The site examined here, on a DeoR family transcriptional regulator from Paracoccaceae, posed a problem of mixed chemistry. Acidic and basic side chains lay among small nonpolar patches and exposed backbone, so a binder had to cover the greasy parts without leaving polar groups short of partners. A series of mutants of a 126-residue nanobody was compared at this site. All structures and outcomes were computed rather than measured.

Target sequence: MSVGKKGVRQSKLLSYLKESGYESLEQLATKLSVSEQTIRRDITELDQKKLARRTHGGVAFLGGLDSQDYLRRRFESKNTKQRIAQRVAEMVSDGDSIFLDAGTTCVAVAEALNVRENLKIVTYNLGAVIALKDRTDFTMAIPGGFIRHIDGSVIGDFSTDFIRRFHFDVAVISASGIDTDGIMGDDNHWEVVNVRTVMELSARTVLALDSSKFYRAGLVPLGPISDVDALVTDTLPDGNLREILLQGTDTKISE

Starting nanobody: QVQLVESGGALVQPGGSLRLSCAASGFAVSSTIMRWYRQAPGKEREWVAAIFPGSGATTYEDSVKGRFTISRDDARNTVYLQMNSLKPEDTAVYYCAAFIFPRYYDVSDVKSNRHWGQGTQVTVSS

Structure prediction before any mutation:
Amino acid sequence: MSVGKKGVRQSKLLSYLKESGYESLEQLATKLSVSEQTIRRDITELDQKKLARRTHGGVAFLGGLDSQDYLRRRFESKNTKQRIAQRVAEMVSDGDSIFLDAGTTCVAVAEALNVRENLKIVTYNLGAVIALKDRTDFTMAIPGGFIRHIDGSVIGDFSTDFIRRFHFDVAVISASGIDTDGIMGDDNHWEVVNVRTVMELSARTVLALDSSKFYRAGLVPLGPISDVDALVTDTLPDGNLREILLQGTDTKISE
Amino acid sequence: QVQLVESGGALVQPGGSLRLSCAASGFAVSSTIMRWYRQAPGKEREWVAAIFPGSGATTYEDSVKGRFTISRDDARNTVYLQMNSLKPEDTAVYYCAAFIFPRYYDVSDVKSNRHWGQGTQVTVSS
Repeated sequence: MSVGKKGVRQSKLLSYLKESGYESLEQLATKLSVSEQTIRRDITELDQKKLARRTHGGVAFLGGLDSQDYLRRRFESKNTKQRIAQRVAEMVSDGDSIFLDAGTTCVAVAEALNVRENLKIVTYNLGAVIALKDRTDFTMAIPGGFIRHIDGSVIGDFSTDFIRRFHFDVAVISASGIDTDGIMGDDNHWEVVNVRTVMELSARTVLALDSSKFYRAGLVPLGPISDVDALVTDTLPDGNLREILLQGTDTKISE
Repeated sequence: QVQLVESGGALVQPGGSLRLSCAASGFAVSSTIMRWYRQAPGKEREWVAAIFPGSGATTYEDSVKGRFTISRDDARNTVYLQMNSLKPEDTAVYYCAAFIFPRYYDVSDVKSNRHWGQGTQVTVSS
């Protein structure tokens, strides 16, 4: 996918809005060296995506940091996620029952699972479903509920109750980070509840995580790395976390 | 409090058999997934087998499939690992484990929810 001149401009526009929360059309036109009419067209497009809103005399930021970061991570780290996903797929046997977590790494895992046969997959990740929807030998289940637009996850109380109806041979989970003490974390309480539920229902739990997540605390602690059976990552961190990961779980490198 | 105690480790000859036991207290082995792991000297701890609550369905690591059998005795609150056709590569300390998550999560006290026994040594050599 090519990012054109318009795409670069709209990214800069969102960056200015994110820093200030609000900008006039005149200020944006000046900063970006374009006409106010060009800014109005950009805002119309961004408003349709719920990232910005035109107000009287200006533009307000509506998009969260997570929306911008999600799109950027998807394009910039695709090769790394593909290698991690291929290594995860090696840990899955044909006919396995699998849980796939939210996030772009788990979408990549779903794509890599195309090398397997007759899988039974439960997920709340719409991207994972889309990646595998043509595999008629796979049984796939997804809960009903509300869509979290930032990553296409299905959320709500229905998701947890739905998941409890299943057992899994392998659960593939993700996290927002692992901190200096080897504690996995996520961004909100509901993510932690769902992941802990899945861990209770799974014979093996595999954390799929790229190395940009090391030394980052999540808002809500999930638990120490020793709670998972394996970590699959692109490279190990330097420092004390390296030792904690190697001693705490079966760490596999995707290289 | 949750406690797991493994026993039955021994020295056996290649091709021999051994049964490991894991006595549990503080929870019912029938209520959660019970798992066996092993750790050879200088190697990472690896998953071996699991038994699911309810029906008692089982799953195994590929290298032990057909040779090892996990089972559960709910009345004695004990999990077993029957190991047949033992090979030198099966030499390891064997651990049983369970996840016990509290009903109400306490974010201020983040401890491991995986409970381990102390392990039992299995040595396969002639």

Numbering ran sequentially along each chain and followed no antibody scheme.

The first mutant combined Ile33→Lys in CDR1 with Phe99→Lys and Asn113→Gly in CDR3. Ile33 had rested against target Leu201, Ser202 and Ala203, Phe99 against target Met199 and Asp227, and the Asn113 backbone had hydrogen-bonded to that aspartate. In this mutant, predicted binding was far weaker than in the starting design. No reliable bound arrangement emerged. Burying two charges in place of nonpolar groups may have been costly, but the replacements could not be judged separately.

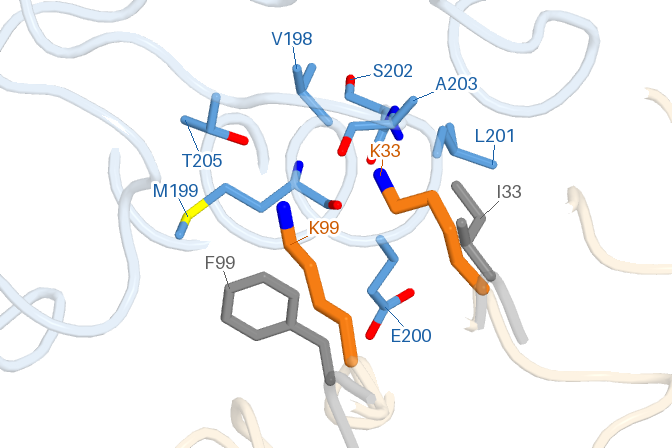
Ile33→Lys and Phe99→Lys on the earlier pose near target Met199 to Ala203, with old side chains gray, new ones orange and target residues blue. In every panel, a dashed line is a polar contact in that particular model; a bond that most other predictions lack is treated as absent in the text.

Ala50→Leu, Phe52→Val and Arg114→His were made together. In CDR2, Ala50 and Phe52 had both touched target Ala203, and Phe52 also target His167. Arg114 of CDR3 had bonded to the backbone of target Asp227 and paired with target Asp229. Applied to the starting design, the set was predicted to disfavor binding strongly. The model could not place the nanobody with confidence. Crowding at position 50 and loss of the ring at 52 were both plausible causes.

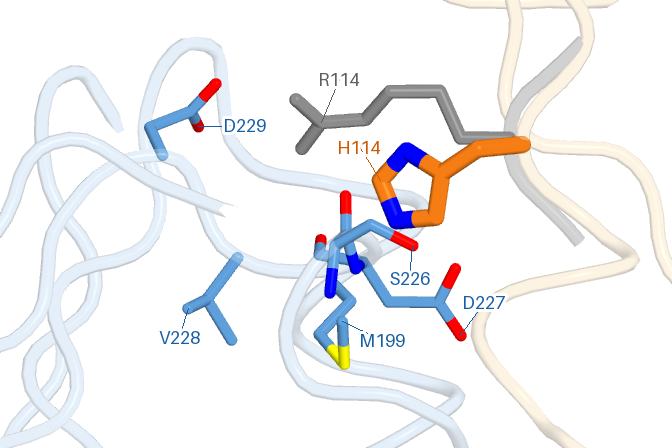
Arg114→His on the earlier pose, beside target Ser226, Asp227 and Asp229.

Another mutant carried Ile33→Glu, Phe99→Lys and Tyr105→Ser. Ile33 and Phe99 had covered the target around Ser202 and Met199, while Tyr105 of CDR3 had lain against target Arg196 and Pro221 and bonded to the proline's backbone. Per the model, the combination probably impaired recognition severely. It yielded no dependable complex, perhaps because three packing side chains became charged or small at once.

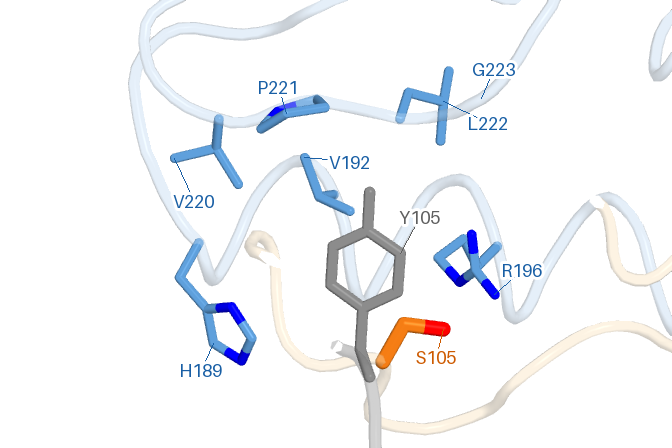
Tyr105→Ser on the earlier pose, near target His189, Val192, Arg196 and Pro221.

Phe99→Leu alone replaced the ring that lay against target Met199 and Asp227. With leucine in the binder, predicted affinity rose, and this mutant became the best design so far. Leu99 kept both contacts, and target Asp227 gained packing from binder Asn113 while losing a hydrogen bond from binder Ser112. A smaller nonpolar side chain may have let the loop settle more comfortably.

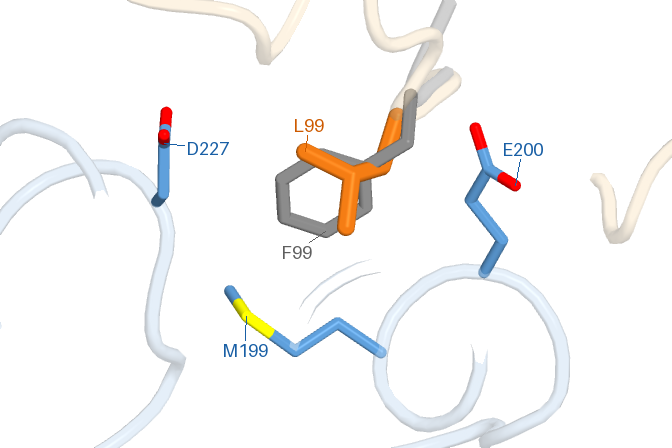
Phe99→Leu with target Met199, Glu200 and Asp227.

Phe101→Glu put an acid in CDR3 where the ring had covered Arg196, Met199 and Glu200 of a target helix. According to the structural model, binding was essentially unaffected, and the replacement was not kept. Glu101 lost the methionine contact but still touched the other two residues and formed a salt bridge with target Arg196. That pairing may have offset the lost nonpolar contact.

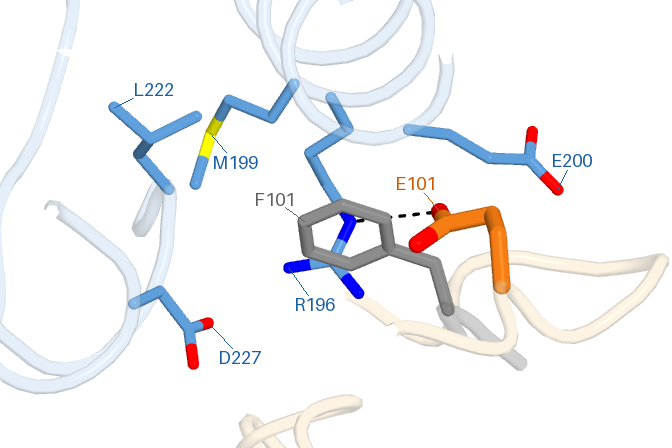
Phe101→Glu with target Arg196, Met199 and Glu200.

Arg35→Thr shortened a CDR1 side chain that had hydrogen-bonded to the backbone of target Ser202 and Ala203. Predicted binding trailed far behind that of the best design so far, and no trustworthy pose was found. Arginine can donate several hydrogen bonds to the carbonyls exposed where a helix ends, and threonine was probably too short to reach them.

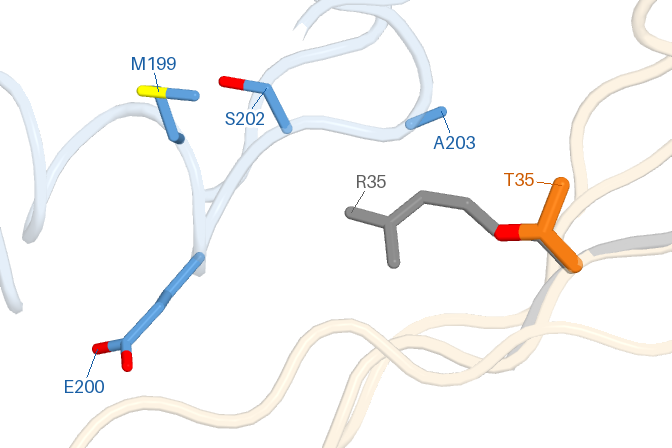
Arg35→Thr on the earlier pose, near target Met199, Ser202 and Ala203.

Thr59→Arg changed a CDR2 residue that had hydrogen-bonded to target Asp169. In this mutant, the modelled association was weaker than in the best design so far. Arg59 formed a salt bridge with that aspartate and touched target Ala203, but binder Tyr105 lost its bond to the target Pro221 backbone. The contacts did not clearly explain the decline, although surface salt bridges often barely repay the cost of shedding water.

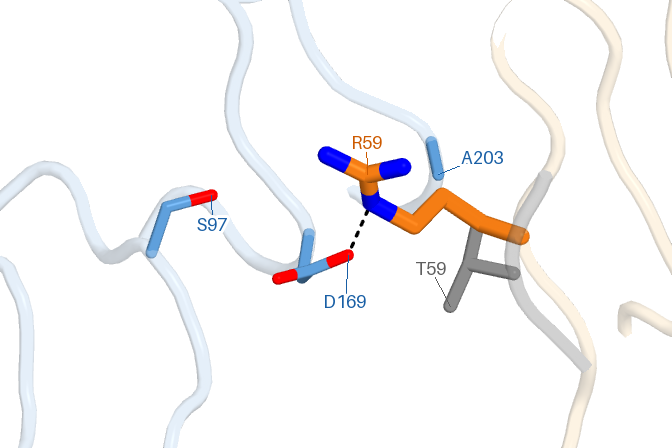
Thr59→Arg with target Ser97, Asp169 and Ala203.

Leu99→Phe, Pro102→Gln and Tyr105→Gly were combined in CDR3. Leu99 had touched target Met199 and Asp227, and Pro102 had grazed target Arg196. Tyr105 had lain against target His189, Val192, Arg196 and Val220 and bonded to the Pro221 backbone. Applied to the best design so far, these replacements disfavored binding in the model. Phe99 retained the leucine's partners, but neither Gln102 nor Gly105 held a lasting contact. Undoing the earlier gain at 99 probably contributed, and a more flexible loop may have too.

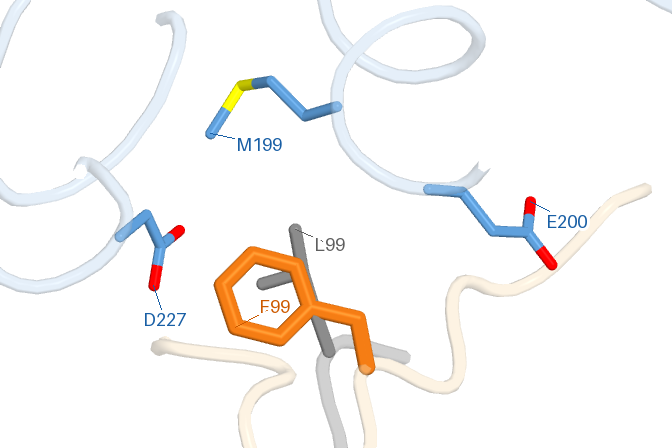
Leu99→Phe with target Met199, Glu200 and Asp227.

Phe101→Met, Tyr105→Lys and Arg114→Gly removed the two rings that touched target Arg196, along with the salt bridge to target Asp229. Per the model, recognition probably remained intact, and the mutant was not carried forward. Met101 covered the same three helix residues as the phenylalanine, and its backbone bonded to target Glu200. Lys105 found no steady partner, and Gly114 only brushed target Asp227. Either the tyrosine and arginine contributed modestly, or gains such as new contacts from binder Glu44 to target Leu246 and Thr251 compensated.

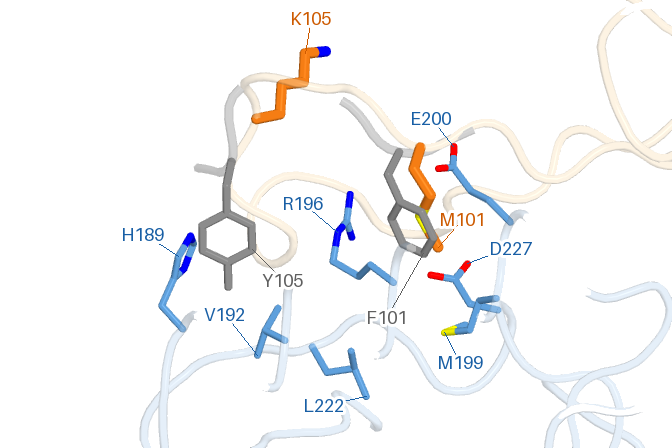
Phe101→Met and Tyr105→Lys with target His189, Val192, Arg196, Met199 and Glu200.

Ala28→Thr in CDR1 accompanied Val107→Pro and Val110→Ile in CDR3. Ala28 had made no lasting contact, Val107 had touched target Pro221, and Val110 had sat on target Ile183, Pro221 and Gly223. When these went into the binder, computed affinity rose, and all three were carried forward. Thr28 remained uninvolved, Pro107 lightly touched target Pro221, and Ile110 kept the valine's partners. Isoleucine may have filled the nonpolar patch better, or proline may have stiffened the loop, but no replacement could be credited individually.

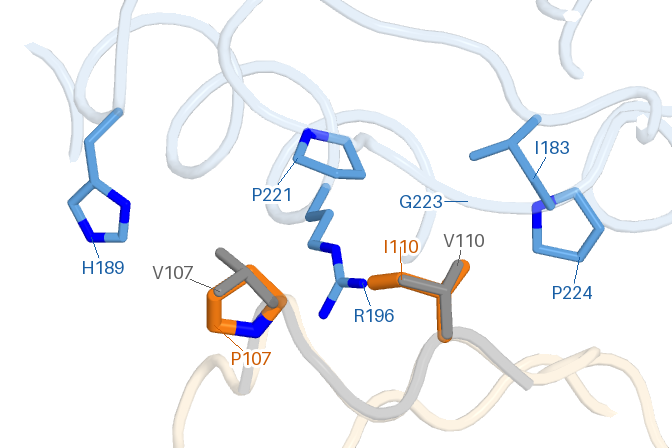
Val110→Ile and Val107→Pro with target Ile183, Pro221 and Gly223.

Phe101→Asp placed a short acid where the ring had spanned target Arg196, Met199 and Glu200. According to the structural model, this decreased binding relative to the best design so far. Asp101 made no steady contact, and binder Leu99 lost its packing against target Asp227. Unlike glutamate and methionine, aspartate was probably too short to lie along the helix, and it formed no compensating salt bridge.

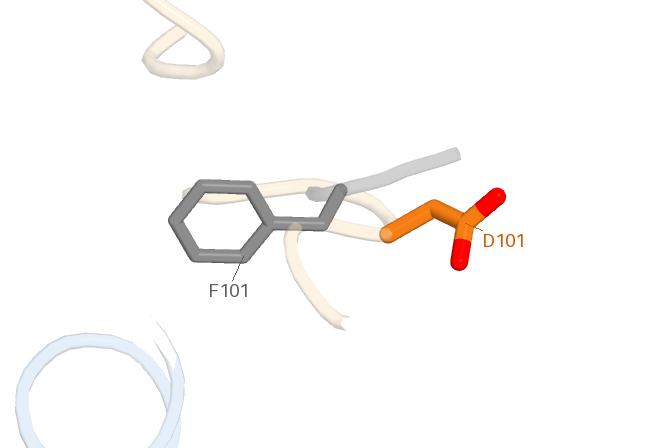
Phe101→Asp with the old binder laid onto the new pose, where no target residue was near enough to draw.

Ile33→Val, Arg35→Leu and Pro102→Tyr came together. Ile33 had touched target Leu201 and Ser202, Arg35 had bonded to the target backbone at Ser202 and Ala203, and Pro102 had grazed target Arg196. Predicted binding fell far short of the best design so far, with no credible docked structure. Leucine's side chain cannot donate hydrogen bonds, and the Arg35→Thr result suggested that losing the arginine could have been enough.

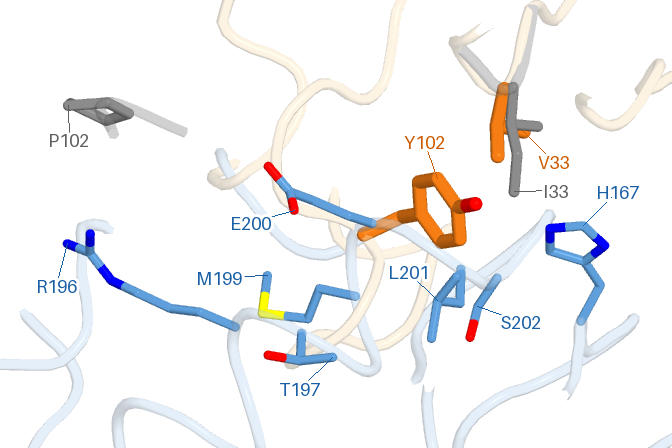
Ile33→Val and Pro102→Tyr on the earlier pose, near target Arg196, Glu200, Leu201 and Ser202.

Arg35→Phe exchanged the hydrogen-bond donor to target Ser202 and Ala203 for an aromatic ring. In this mutant, binding was predicted to be far weaker than in the best design so far. The model did not settle on a convincing complex. Bulk apparently could not substitute for the arginine's combination of reach and polar tip.

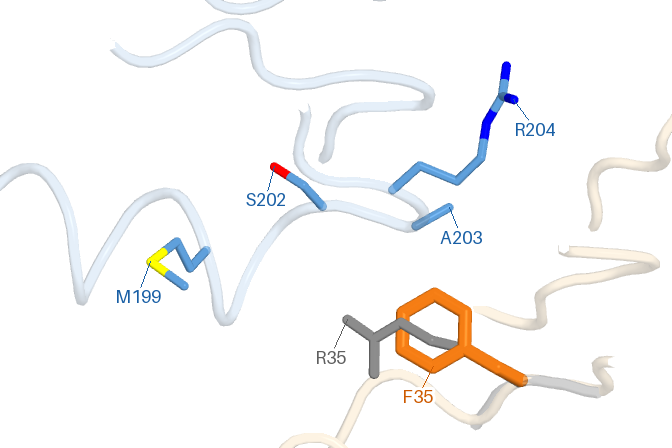
Arg35→Phe on the earlier pose, near target Met199, Ser202, Ala203 and Arg204.

Arg114→His, now alone, altered the residue that had bonded to the target Asp227 backbone and paired with target Asp229. Applied to the best design so far, it was about neutral for predicted binding, and arginine was retained. His114 bonded to the backbone of target Ser226 and leaned on Asp227, which also gained a hydrogen bond from binder Ser112. The salt bridge thus seemed dispensable, pointing to the CDR2 replacements as the likelier trouble in the second mutant.

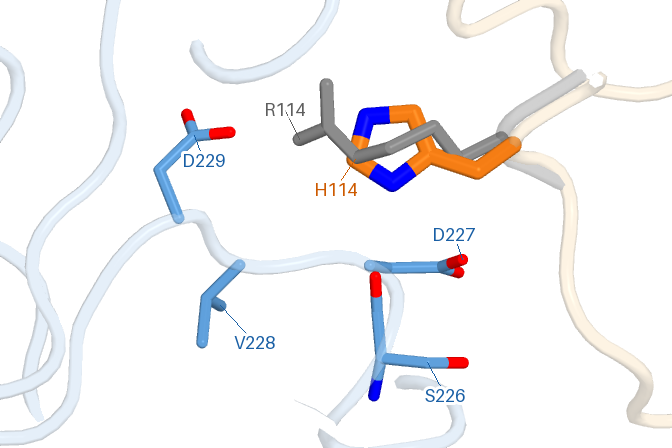
Arg114→His with target Ser226, Asp227, Val228 and Asp229.

Ile33→Thr introduced a hydroxyl where isoleucine had rested on target Leu201 and Ser202. Per the model, it probably enhanced recognition, and the mutant became the best design so far. Thr33 hydrogen-bonded to the backbone of target Glu200. Binder Arg35 added a bond to the target Met199 backbone and binder Phe52 reached target Ser202, although binder Pro53 left target His167. A small, neutral donor seemed to suit this helix end better than a purely nonpolar group.

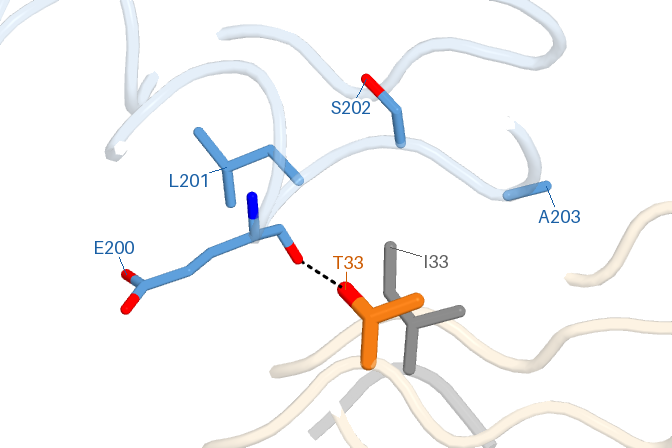
Ile33→Thr with target Glu200, Leu201, Ser202 and Ala203.

Phe52→Asp replaced the CDR2 ring that had covered target His167, Leu201 and Ser202. With aspartate there, expected affinity fell sharply from that of the best design so far. The nanobody adopted a different pose, in which Asp52 bonded to target Ser93 and paired with target Arg116. Trading a broad nonpolar face for a charge probably made the original arrangement unfavorable.

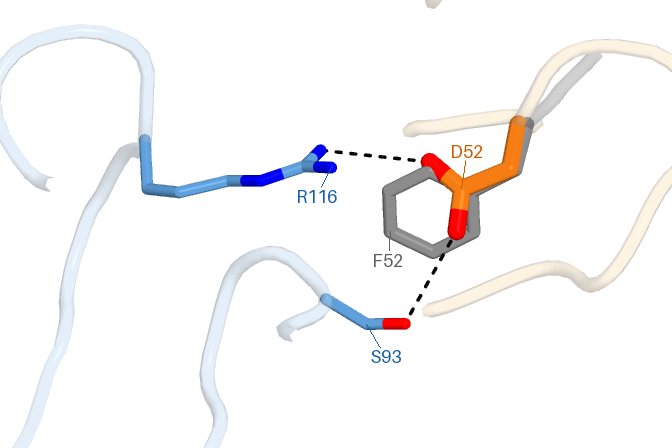
Phe52→Asp with the old binder laid onto the new pose, beside target Ser93 and Arg116.

Thr33→Glu substituted a carboxylate for the hydroxyl that had bonded to the target Glu200 backbone. According to the structural model, it greatly decreased binding compared with the best design so far. The nanobody sat differently, with Glu33 bonded to target Ser226. Ionized glutamate cannot donate to a backbone carbonyl, and it was probably too long and too negative for the original spot.

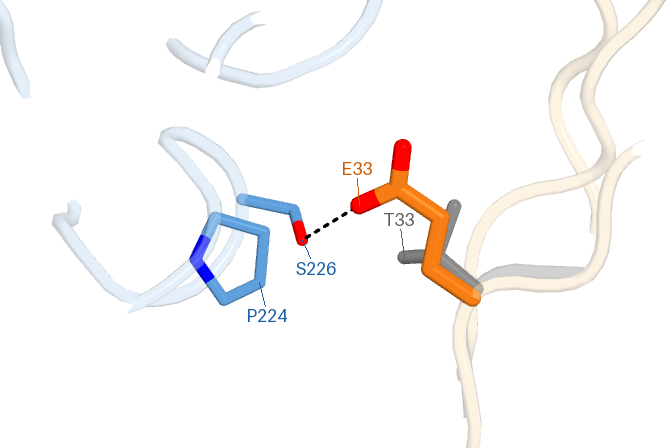
Thr33→Glu with the old binder laid onto the new pose, beside target Pro224 and Ser226.

The best design overall carried Ala28→Thr, Ile33→Thr, Phe99→Leu, Val107→Pro and Val110→Ile. It was predicted to bind far better than the starting nanobody, and its interface was modelled with confidence.

Final sequence: QVQLVESGGALVQPGGSLRLSCAASGFTVSSTTMRWYRQAPGKEREWVAAIFPGSGATTYEDSVKGRFTISRDDARNTVYLQMNSLKPEDTAVYYCAALIFPRYYDPSDIKSNRHWGQGTQVTVSS

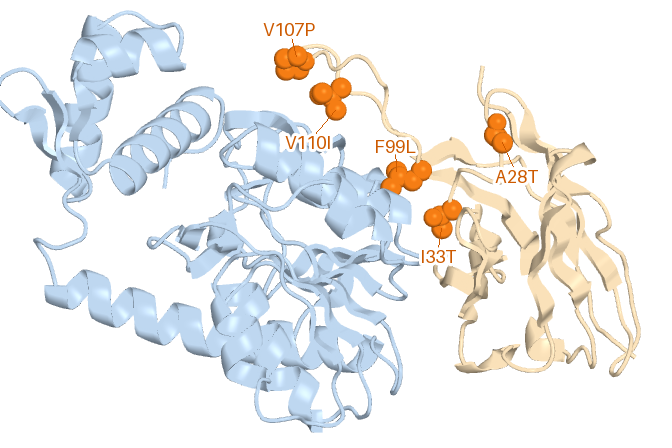
The whole final complex, with the target pale blue, the binder pale orange and side chains that differ from the start as orange spheres.

Above all, the predictions favored a binder that hydrogen-bonded to the target backbone from Met199 to Ala203, where a helix ends. That called for arginine at binder position 35 and a small neutral donor, threonine, at 33, with the Phe52 ring covering target His167, Leu201 and Ser202 alongside. In CDR3, they favored leucine over phenylalanine at 99, and a side chain at 101 long enough to lie along the helix, whether phenylalanine, methionine or glutamate. Pro107 and Ile110, on the patch around target Pro221, were favored as a group with Thr28. Binder position 114 was tolerant, and the evidence at 105 came only from combined replacements.

The predictions argued against replacing binder Arg35, and against glutamate at 33, aspartate at 52 or 101, and arginine at 59. Lysine at 33 or 99 remained suspect but was never tested alone. Although the site was rich in charge, no mutant that added a salt bridge improved predicted binding, and the model instead preferred backbone hydrogen bonds flanked by well-fitted nonpolar side chains.